# A nanobody at the C-terminus of a putative heavy-metal chelation protein

An arginine ended the target chain, its long, positively charged side chain lying beside a patch of prolines and phenylalanines. This was the site addressed by a nanobody designed against a bacterial putative heavy-metal chelation domain-containing protein. All structures and effects on binding described here came from computational prediction, not from experiment.

Target sequence: MSIMTEIRDMALSLAVDHPIPKIAGIVLPPFQPGEQECEDCRFMAMALEGGAAGLSYLLLPDDSADDYRRLSPQAFVGARPERYAEDFGGSDPVRNMLGLAAINAICQQVMRLTDGVPETAADSIGLMEIRDHDRVGMVGFFPPLFKYLHGSGAELVIVEKNPQLVDRYPNLPVTLDITQLKSCTKILCTSTTVLNGTLDEVLAQCRSAEHISVLGPTAGYFPDPLFARGVDVLGGRYVDDGFLLLKLIAEGKRWGGATRKLCFQKPR

Starting nanobody: QVQLQESGGGLVQAGGSLRLSCAASGSPISLYLVTWYRQAPGKQREWVATMYPGGSTDYASSVEGRFTLSRDNAKNTVYLQMNSLKPEDTAVYYCNLYKLGKQYWGQGTQVTVSS

Co-folded model of the target and the binder:
């Protein structure tokens, strides 16, 4: 069973066990193919009645553009988020994007109801405890990690799937070869690997790693399926004010102030 | 409410064996991480072993090869079989269940290994 279907099934089970409000609104920023300088412009959000909300990311191929543009935000108002969560793990990228937002909204509603938000470590990357002898594998691109590598003897490898990104950073150790992760002692992996269905492939290369972190704003769900796969830290964003979040995204403004860090650590 | 109850501790001679039990109520243990910790007097709590929902197991290097986790889903119980016990294994052993961001703890069971 894929990580996507396990996350979906967890969220749907939570929706049976807990009162989940209907969708109050959704924000869908313009889809622009290719590289964008504004990272905050690549997120959409779904808010429930009462203000719980879920982020998702515009990880869409170009041929999904028409399907994305046909979405009407008003059509979501009053629907149950379970309706969209059910689609997560299928082959349709737009349905996966919407499904992840719904899953995050459901999980964060449950976090509100159960006081299930952990006390947040101030420094999610610091939890990796990178040392001079480490070989760090980065899946995705995390500029904040570079601060932890300055002055250390740790090695770095950056695994990307997009050949165009290999050429973008010629002074960085970027590779397309996922097997380079096999020798890494510490792994930092983007949460978008959950959304694009590649996390299981990444984890298959990381069996010898001492520490695996999955980080990104769309990791707004409970960590149980990832911890069962050997992930040690799941870090994302908890939405404090879903209505403010929708407004800020709609206005093209920085939205981090509507959120705070969400960080789950596997017990050891 | 999730509740955990450890049992099976006691006094045993070095080289001996004990089997600890962690019986859970309020949640099926087969769906969540179940972890044993131990704490000796004056020391910090240390990780011993984890049972994963899929049935795989992971052990601290100090106990690997001597301790074995098993699970009985019908009894909602995780077992820690402890063989070749050493005086260094003397501690209070705690069961932990991790569910949806929260940890649930038992009260602990004392294991004492005499030389």
């Amino acid at each position: 069973m894929s990580i996507m279907t396990e996350i979906r099934d967890m969220a749907l089970s939570l929706a049976v066990d807990h009162p989940i409000p209907k969708i109050a609104g959704i924000v869908l920023p313009p889809f622009q193919p290719g590289e964008q300088e504004c990272e905050d412009c690549r997120f959409m959000a779904m808010a429930l009645e009462g203000g719980a909300a879920g982020l998702s990311y515009l990880l869409l191929p170009d041929d999904s553009a028409d399907d994305y543009r046909r979405l009407s935000p008003q059509a979501f108002v009053g629907a149950r988020p379970e309706r969209y969560a059910e689609d997560f793990g299928g082959s349709d990228p737009v349905r996966n994007m919407l499904g992840l937002a719904a899953i995050n909204a459901i999980c964060q509603q449950v976090m509100r109801l159960t006081d299930g938000v952990p006390e947040t470590a101030a420094d999610s990357i610091g939890l990796m405890e990178i040392r001079d002898h480490d070989r760090v594998g980065m899946v995705g691109f995390f500029p904040p990690l570079f601060k932890y590598l300055h002055g250390s003897g740790a090695e770095l490898v950056i695994v990307e799937k997009n050949p165009q990104l290999v050429d973008r950073y010629p002074n960085l150790p970027v590779t397309l070869d996922i097997t380079q992760l096999k020798s890494c002692t510490k792994i930092l992996c983007t949460s978008t690997t959950v959304l694009n269905g590649t996390l299981d492939e990444v984890l298959a290369q990381c069996r010898s790693a001492e520490h695996i972190s999955v980080l990104g704003p769309t990791a707004g769900y409970f960590p149980d399926p990832l911890f069962a796969r050997g992930v040690d830290v799941l870090g994302g964003r908890y939405v404090d004010d879903g209505f403010l979040l929708l407004k800020l995204i709609a206005e093209g403004k920085r939205w981090g102030g509507a959120t705070r860090k969400l960080c789950f650590q596997k017990p050891r | 409410q999730v509740q955990l109850q450890e049992s099976g501790g006691g006094l045993v001679q070095a080289g001996g064996s004990l089997r600890l039990s962690c019986a859970a109520s309020g949640s099926p243990i087969s769906l969540y991480l179940v972890t044993w910790y131990r704490q000796a007097p004056g020391k910090q709590r240390e990780w011993v072993a984890t049972m994963y929902p899929g049935g795989s197991t992971d052990y601290a290097s100090s106990v690997e090869g001597r301790f074995t986790l098993s699970r009985d889903n019908a009894k909602n119980t995780v077992y820690l079989q402890m063989n070749s016990l050493k005086p260094e294994d003397t501690a209070v052993y705690y069961c932990n269940l991790y569910k949806l961001g929260k940890q649930y703890w038992g009260q602990g069971t004392q294991v004492t290994v005499s030389s």

Residues were numbered sequentially along each chain, without an antibody numbering scheme. In the starting model, the target's arginine, R268, met nanobody residues Y37, W47 and D58, while the nanobody's L33, Y52, Y98 and L100 covered the neighbouring surface. Each design was made from and compared with the best so far, called the reference, initially the starting nanobody.

## 1. Y52→A/Q103→N

With Y52→A in CDR2 and Q103→N in CDR3, the nanobody was predicted to bind far more weakly. Y52 had rested against target A228 and hydrogen-bonded to target K266, while Q103 had lain against target P267. The design could not be placed reliably, and the effects of the two shortened side chains could not be separated.

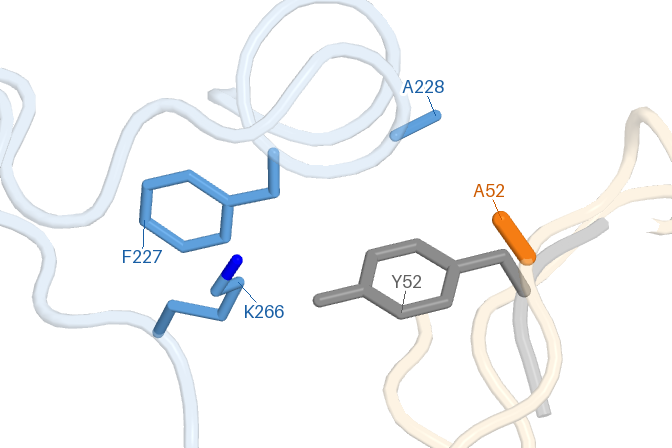
Y52→A near target F227, A228 and K266, with the old side chain gray, the new one orange and target residues blue. These views use one predicted model apiece and draw its polar contacts as dashes; some don't hold up in repeat predictions, and the text doesn't count them.

## 2. Y52→V

The single replacement Y52→V lowered predicted affinity. Valine still met target A228, but its short hydrocarbon side chain could not hydrogen-bond to K266, a likely reason for the loss.

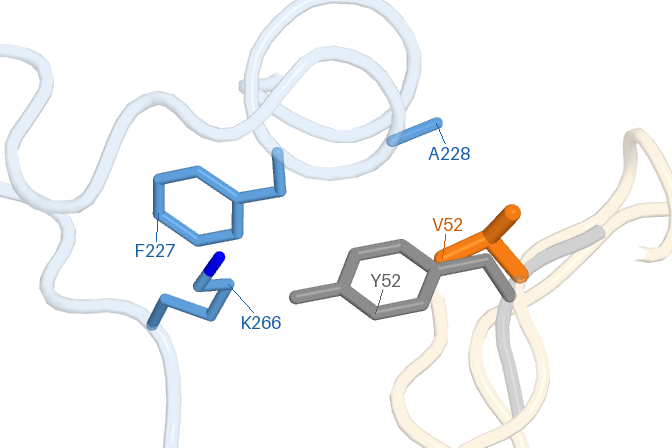
Y52→V beside target F227, A228 and K266.

## 3. Y52→M

The Y52→M design was expected to be a weaker binder. Methionine only grazed target A228 and made no bond to K266. A longer, flexible chain apparently could not substitute for tyrosine's flat ring and hydroxyl.

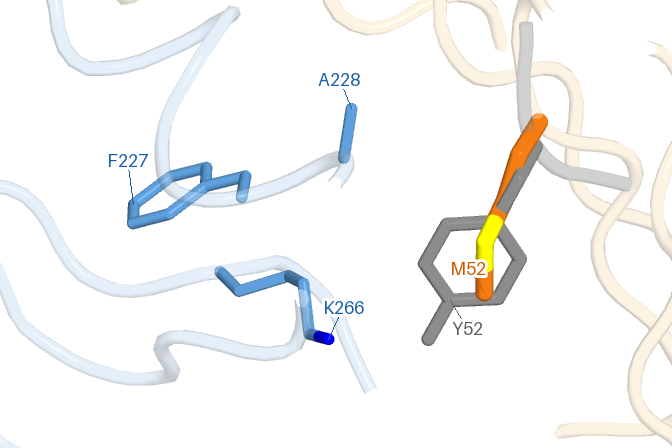
Y52→M with target F227, A228 and K266.

## 4. L33→W/Y98→V

Together, L33→W in CDR1 and Y98→V in CDR3 were predicted to destabilize the complex greatly. L33 had contacted target F227 and K266, and Y98 had covered target P223, F227 and P267. No dependable binding geometry emerged. Crowding by tryptophan, lost coverage with valine, or both could have been responsible.

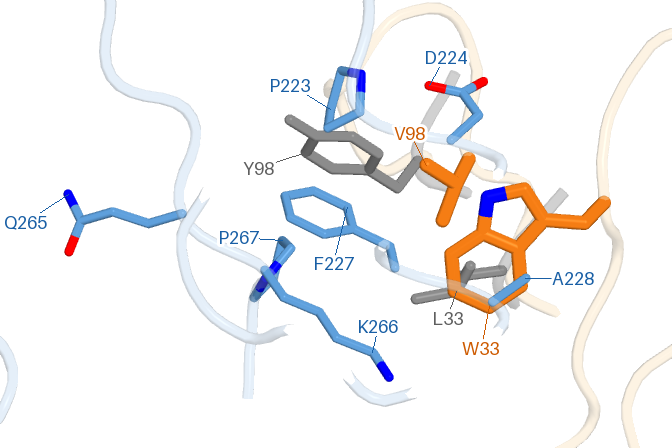
L33→W/Y98→V among target residues including P223, F227, K266 and P267.

## 5. D58→Y

Predicted affinity was much lower after D58→Y in CDR2. The aspartate had formed a salt bridge with target R268, which a neutral, bulkier tyrosine could not reproduce. The new complex was too uncertain to interpret, but the result suggested that the charge pair helped anchor the nanobody.

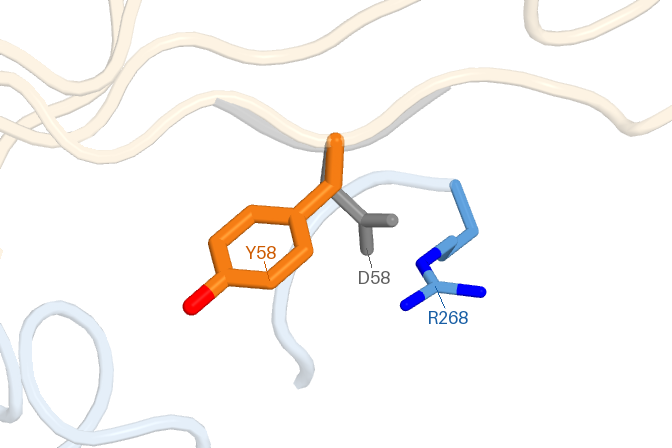
D58→Y near target R268, with the variant laid onto the reference pose.

## 6. K102→L/Q103→D

The CDR3 pair K102→L/Q103→D was predicted to bind more tightly. K102's hydrogen bond to the backbone of target T114 gave way to light leucine contacts with T114, D115 and G116, and D103 only brushed target P267. Elsewhere, nanobody Y52 gained contact with target F227, while nanobody P53 lost contact with target A228.

These mixed changes did not clearly explain the gain, and neither replacement could be credited alone. Both were carried forward in the new reference.

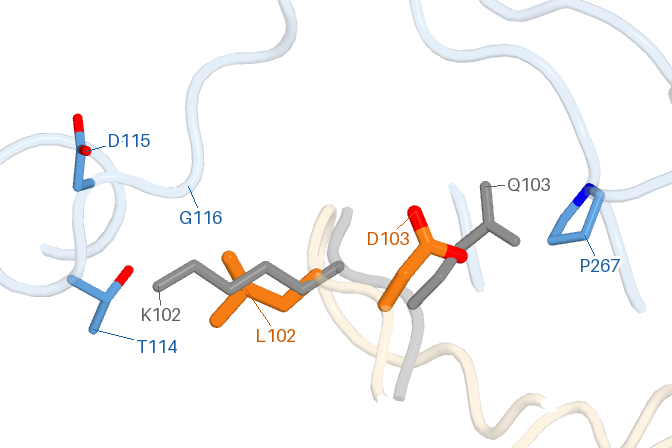
K102→L/Q103→D beside target T114, D115, G116 and P267.

## 7. L100→H

L100→H in CDR3 gave a design expected to be a much weaker binder. Leucine had nestled against target F222 and D224, with its backbone hydrogen-bonded to D224. The histidine design had no trustworthy placement; a rigid, polar ring may have been a poor partner for F222 in this space.

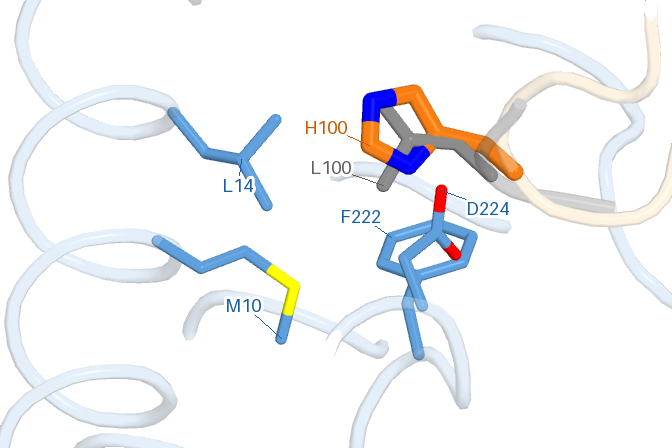
L100→H overlaid on the reference pose near target M10, L14, F222 and D224.

## 8. Y52→Q

With Y52→Q, predicted affinity fell sharply. The reference tyrosine lay against target F227 and A228 and hydrogen-bonded to K266. Glutamine can form hydrogen bonds but lacks an aromatic face, which may have mattered, although its contacts could not be reliably modelled.

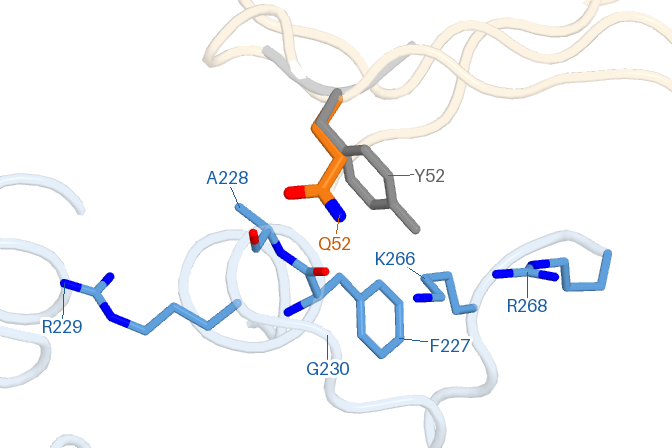
Y52→Q superimposed on the reference pose, with target residues including F227, A228 and K266.

## 9. Y52→H/L100→I

The combination Y52→H/L100→I was predicted to bind far more weakly. It altered both the ring facing target F227, A228 and K266 and the leucine facing target F222 and D224, leaving the binding arrangement unresolved. Histidine's shorter reach or isoleucine's branching near the backbone might have spoiled the fit.

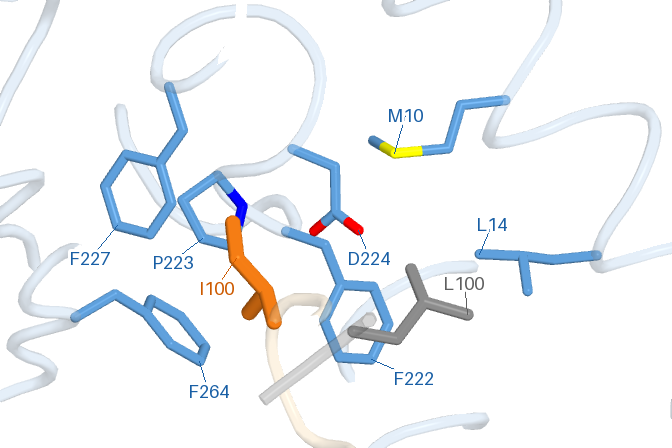
L100→I laid onto the reference pose, with target residues including L14, F222 and D224.

## 10. T35→V

T35→V in CDR1 was predicted to stabilize the complex. Threonine had scarcely reached target P267, whereas valine settled against it, and nanobody L33 gained contact with the same proline. Exchanging a hydroxyl for a methyl preserved size and branching while probably offering a better match to the nonpolar ring. This design became the reference.

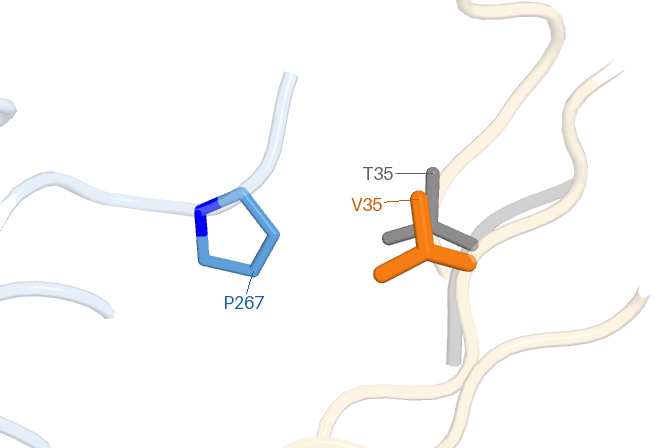
T35→V beside target P267.

## 11. G101→R

After G101→R in CDR3, predicted affinity was far lower. Glycine had made only glancing contacts with target G116, F222 and F264. Arginine lay against target G116, P118 and F264 and hydrogen-bonded to the G116 backbone, but nanobody V35 lost its contact with target P267. The added contacts may have come at the cost of shifting the interface or straining a loop suited to glycine.

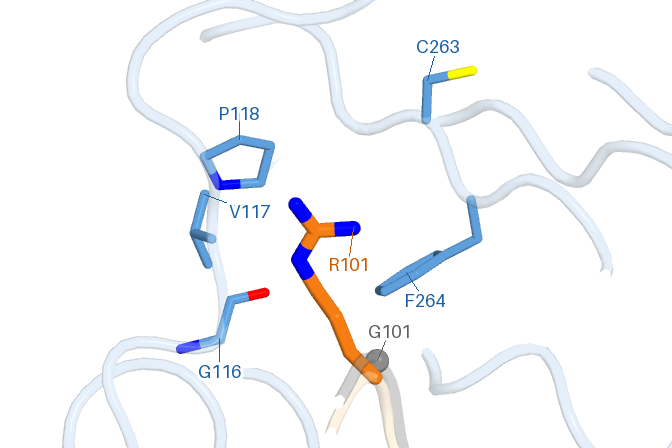
G101→R among target G116, V117, P118, C263 and F264.

## 12. Y52→L/Y98→W

A weaker binder was expected from Y52→L/Y98→W. Tryptophan retained target F227 and P267 and added P223, while leucine kept A228 but lost F227 and K266, including the hydrogen bond. Nanobody L33 gained contact with K266, and framework Y37 lost a hydrogen bond to the backbone of target R268. The losses at position 52 echoed earlier designs, but tryptophan's own effect remained unknown.

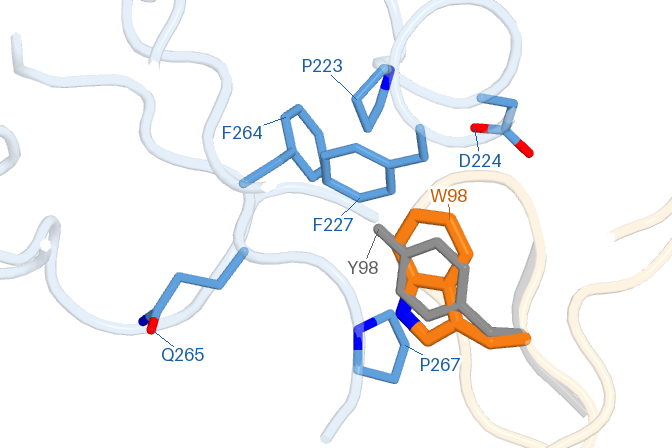
Y98→W with target residues including P223, F227 and P267.

## 13. L100→T

L100→T was predicted to destabilize the complex severely. Leucine had supplied contact with target F222 and a backbone hydrogen bond to target D224; with threonine, no reliable arrangement was found. Taken with the histidine result, this suggested a need for a sizeable nonpolar side chain here.

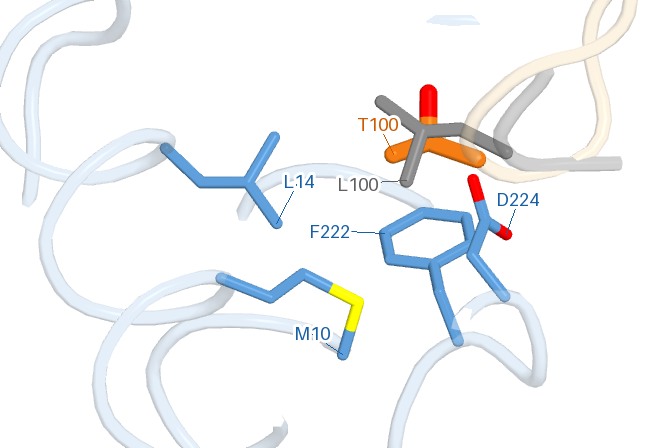
L100→T placed on the reference pose near target M10, L14, F222 and D224.

## 14. K99→R

Predicted affinity was higher with K99→R in CDR3. Both side chains were positively charged and both merely skimmed target D224, so the contacts did not explain the improvement. The replacement was kept in the reference.

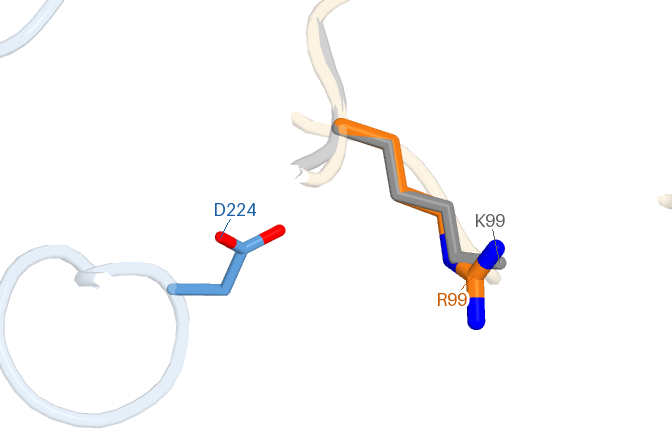
K99→R near target D224.

## 15. N96→G

The N96→G design, altered at the base of CDR3, was predicted to bind more weakly. Asparagine had lightly touched target P267, and glycine made no consistent target contact. So small a loss was an incomplete explanation; greater loop flexibility may have contributed.

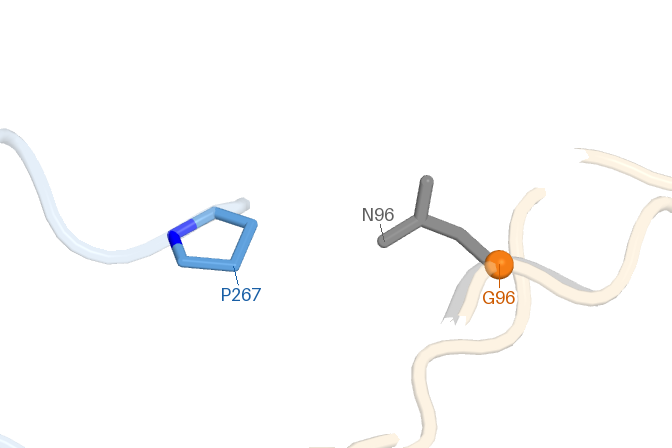
N96→G near target P267.

## 16. Y52→Q

Y52→Q, now made in the updated reference, lowered predicted affinity. Glutamine hydrogen-bonded to the backbone of target F227 but gave up tyrosine's packing against F227, A228 and K266 and its bond to K266. The penalty was milder than in design 8, suggesting that the cost of a replacement depended on the surrounding sequence.

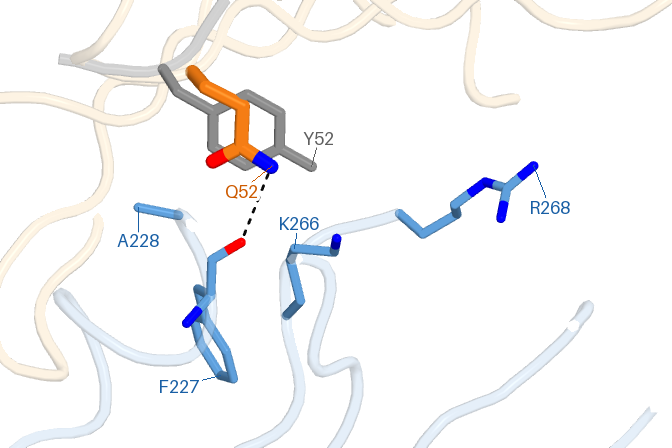
Y52→Q with target F227, A228, K266 and R268.

## The final design and the target's preferences

Design 14 was the best overall. It carried T35→V/K99→R/K102→L/Q103→D, had a confidently modelled interface, and was predicted to bind far more tightly than the starting nanobody.

Final sequence: QVQLQESGGGLVQAGGSLRLSCAASGSPISLYLVVWYRQAPGKQREWVATMYPGGSTDYASSVEGRFTLSRDNAKNTVYLQMNSLKPEDTAVYYCNLYRLGLDYWGQGTQVTVSS

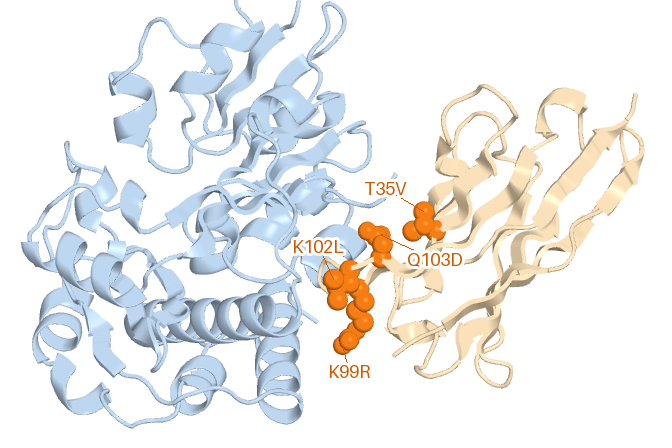
The whole final complex, with the target pale blue, the nanobody pale orange and side chains differing from the start as orange spheres.

The predictions favored nonpolar coverage of target F227 and P267, shared among binder L33, V35 and Y98, with a leucine at binder position 100 against target F222. At binder position 52 they favored tyrosine, which combined a broad ring with a hydrogen bond to target K266. Target R268 was held by the binder's acidic D58 and aromatic Y37 and W47. At the margin, binder R99 and the L102/D103 pair were preferred, for less evident reasons.

The predictions argued against replacing the binder's Y52, exchanging the charge at 58 for an aromatic ring, making position 100 polar, or putting glycine at 96 or arginine at 101. They favored a binder that kept its aromatic and charged anchors while fitting closely around target P267.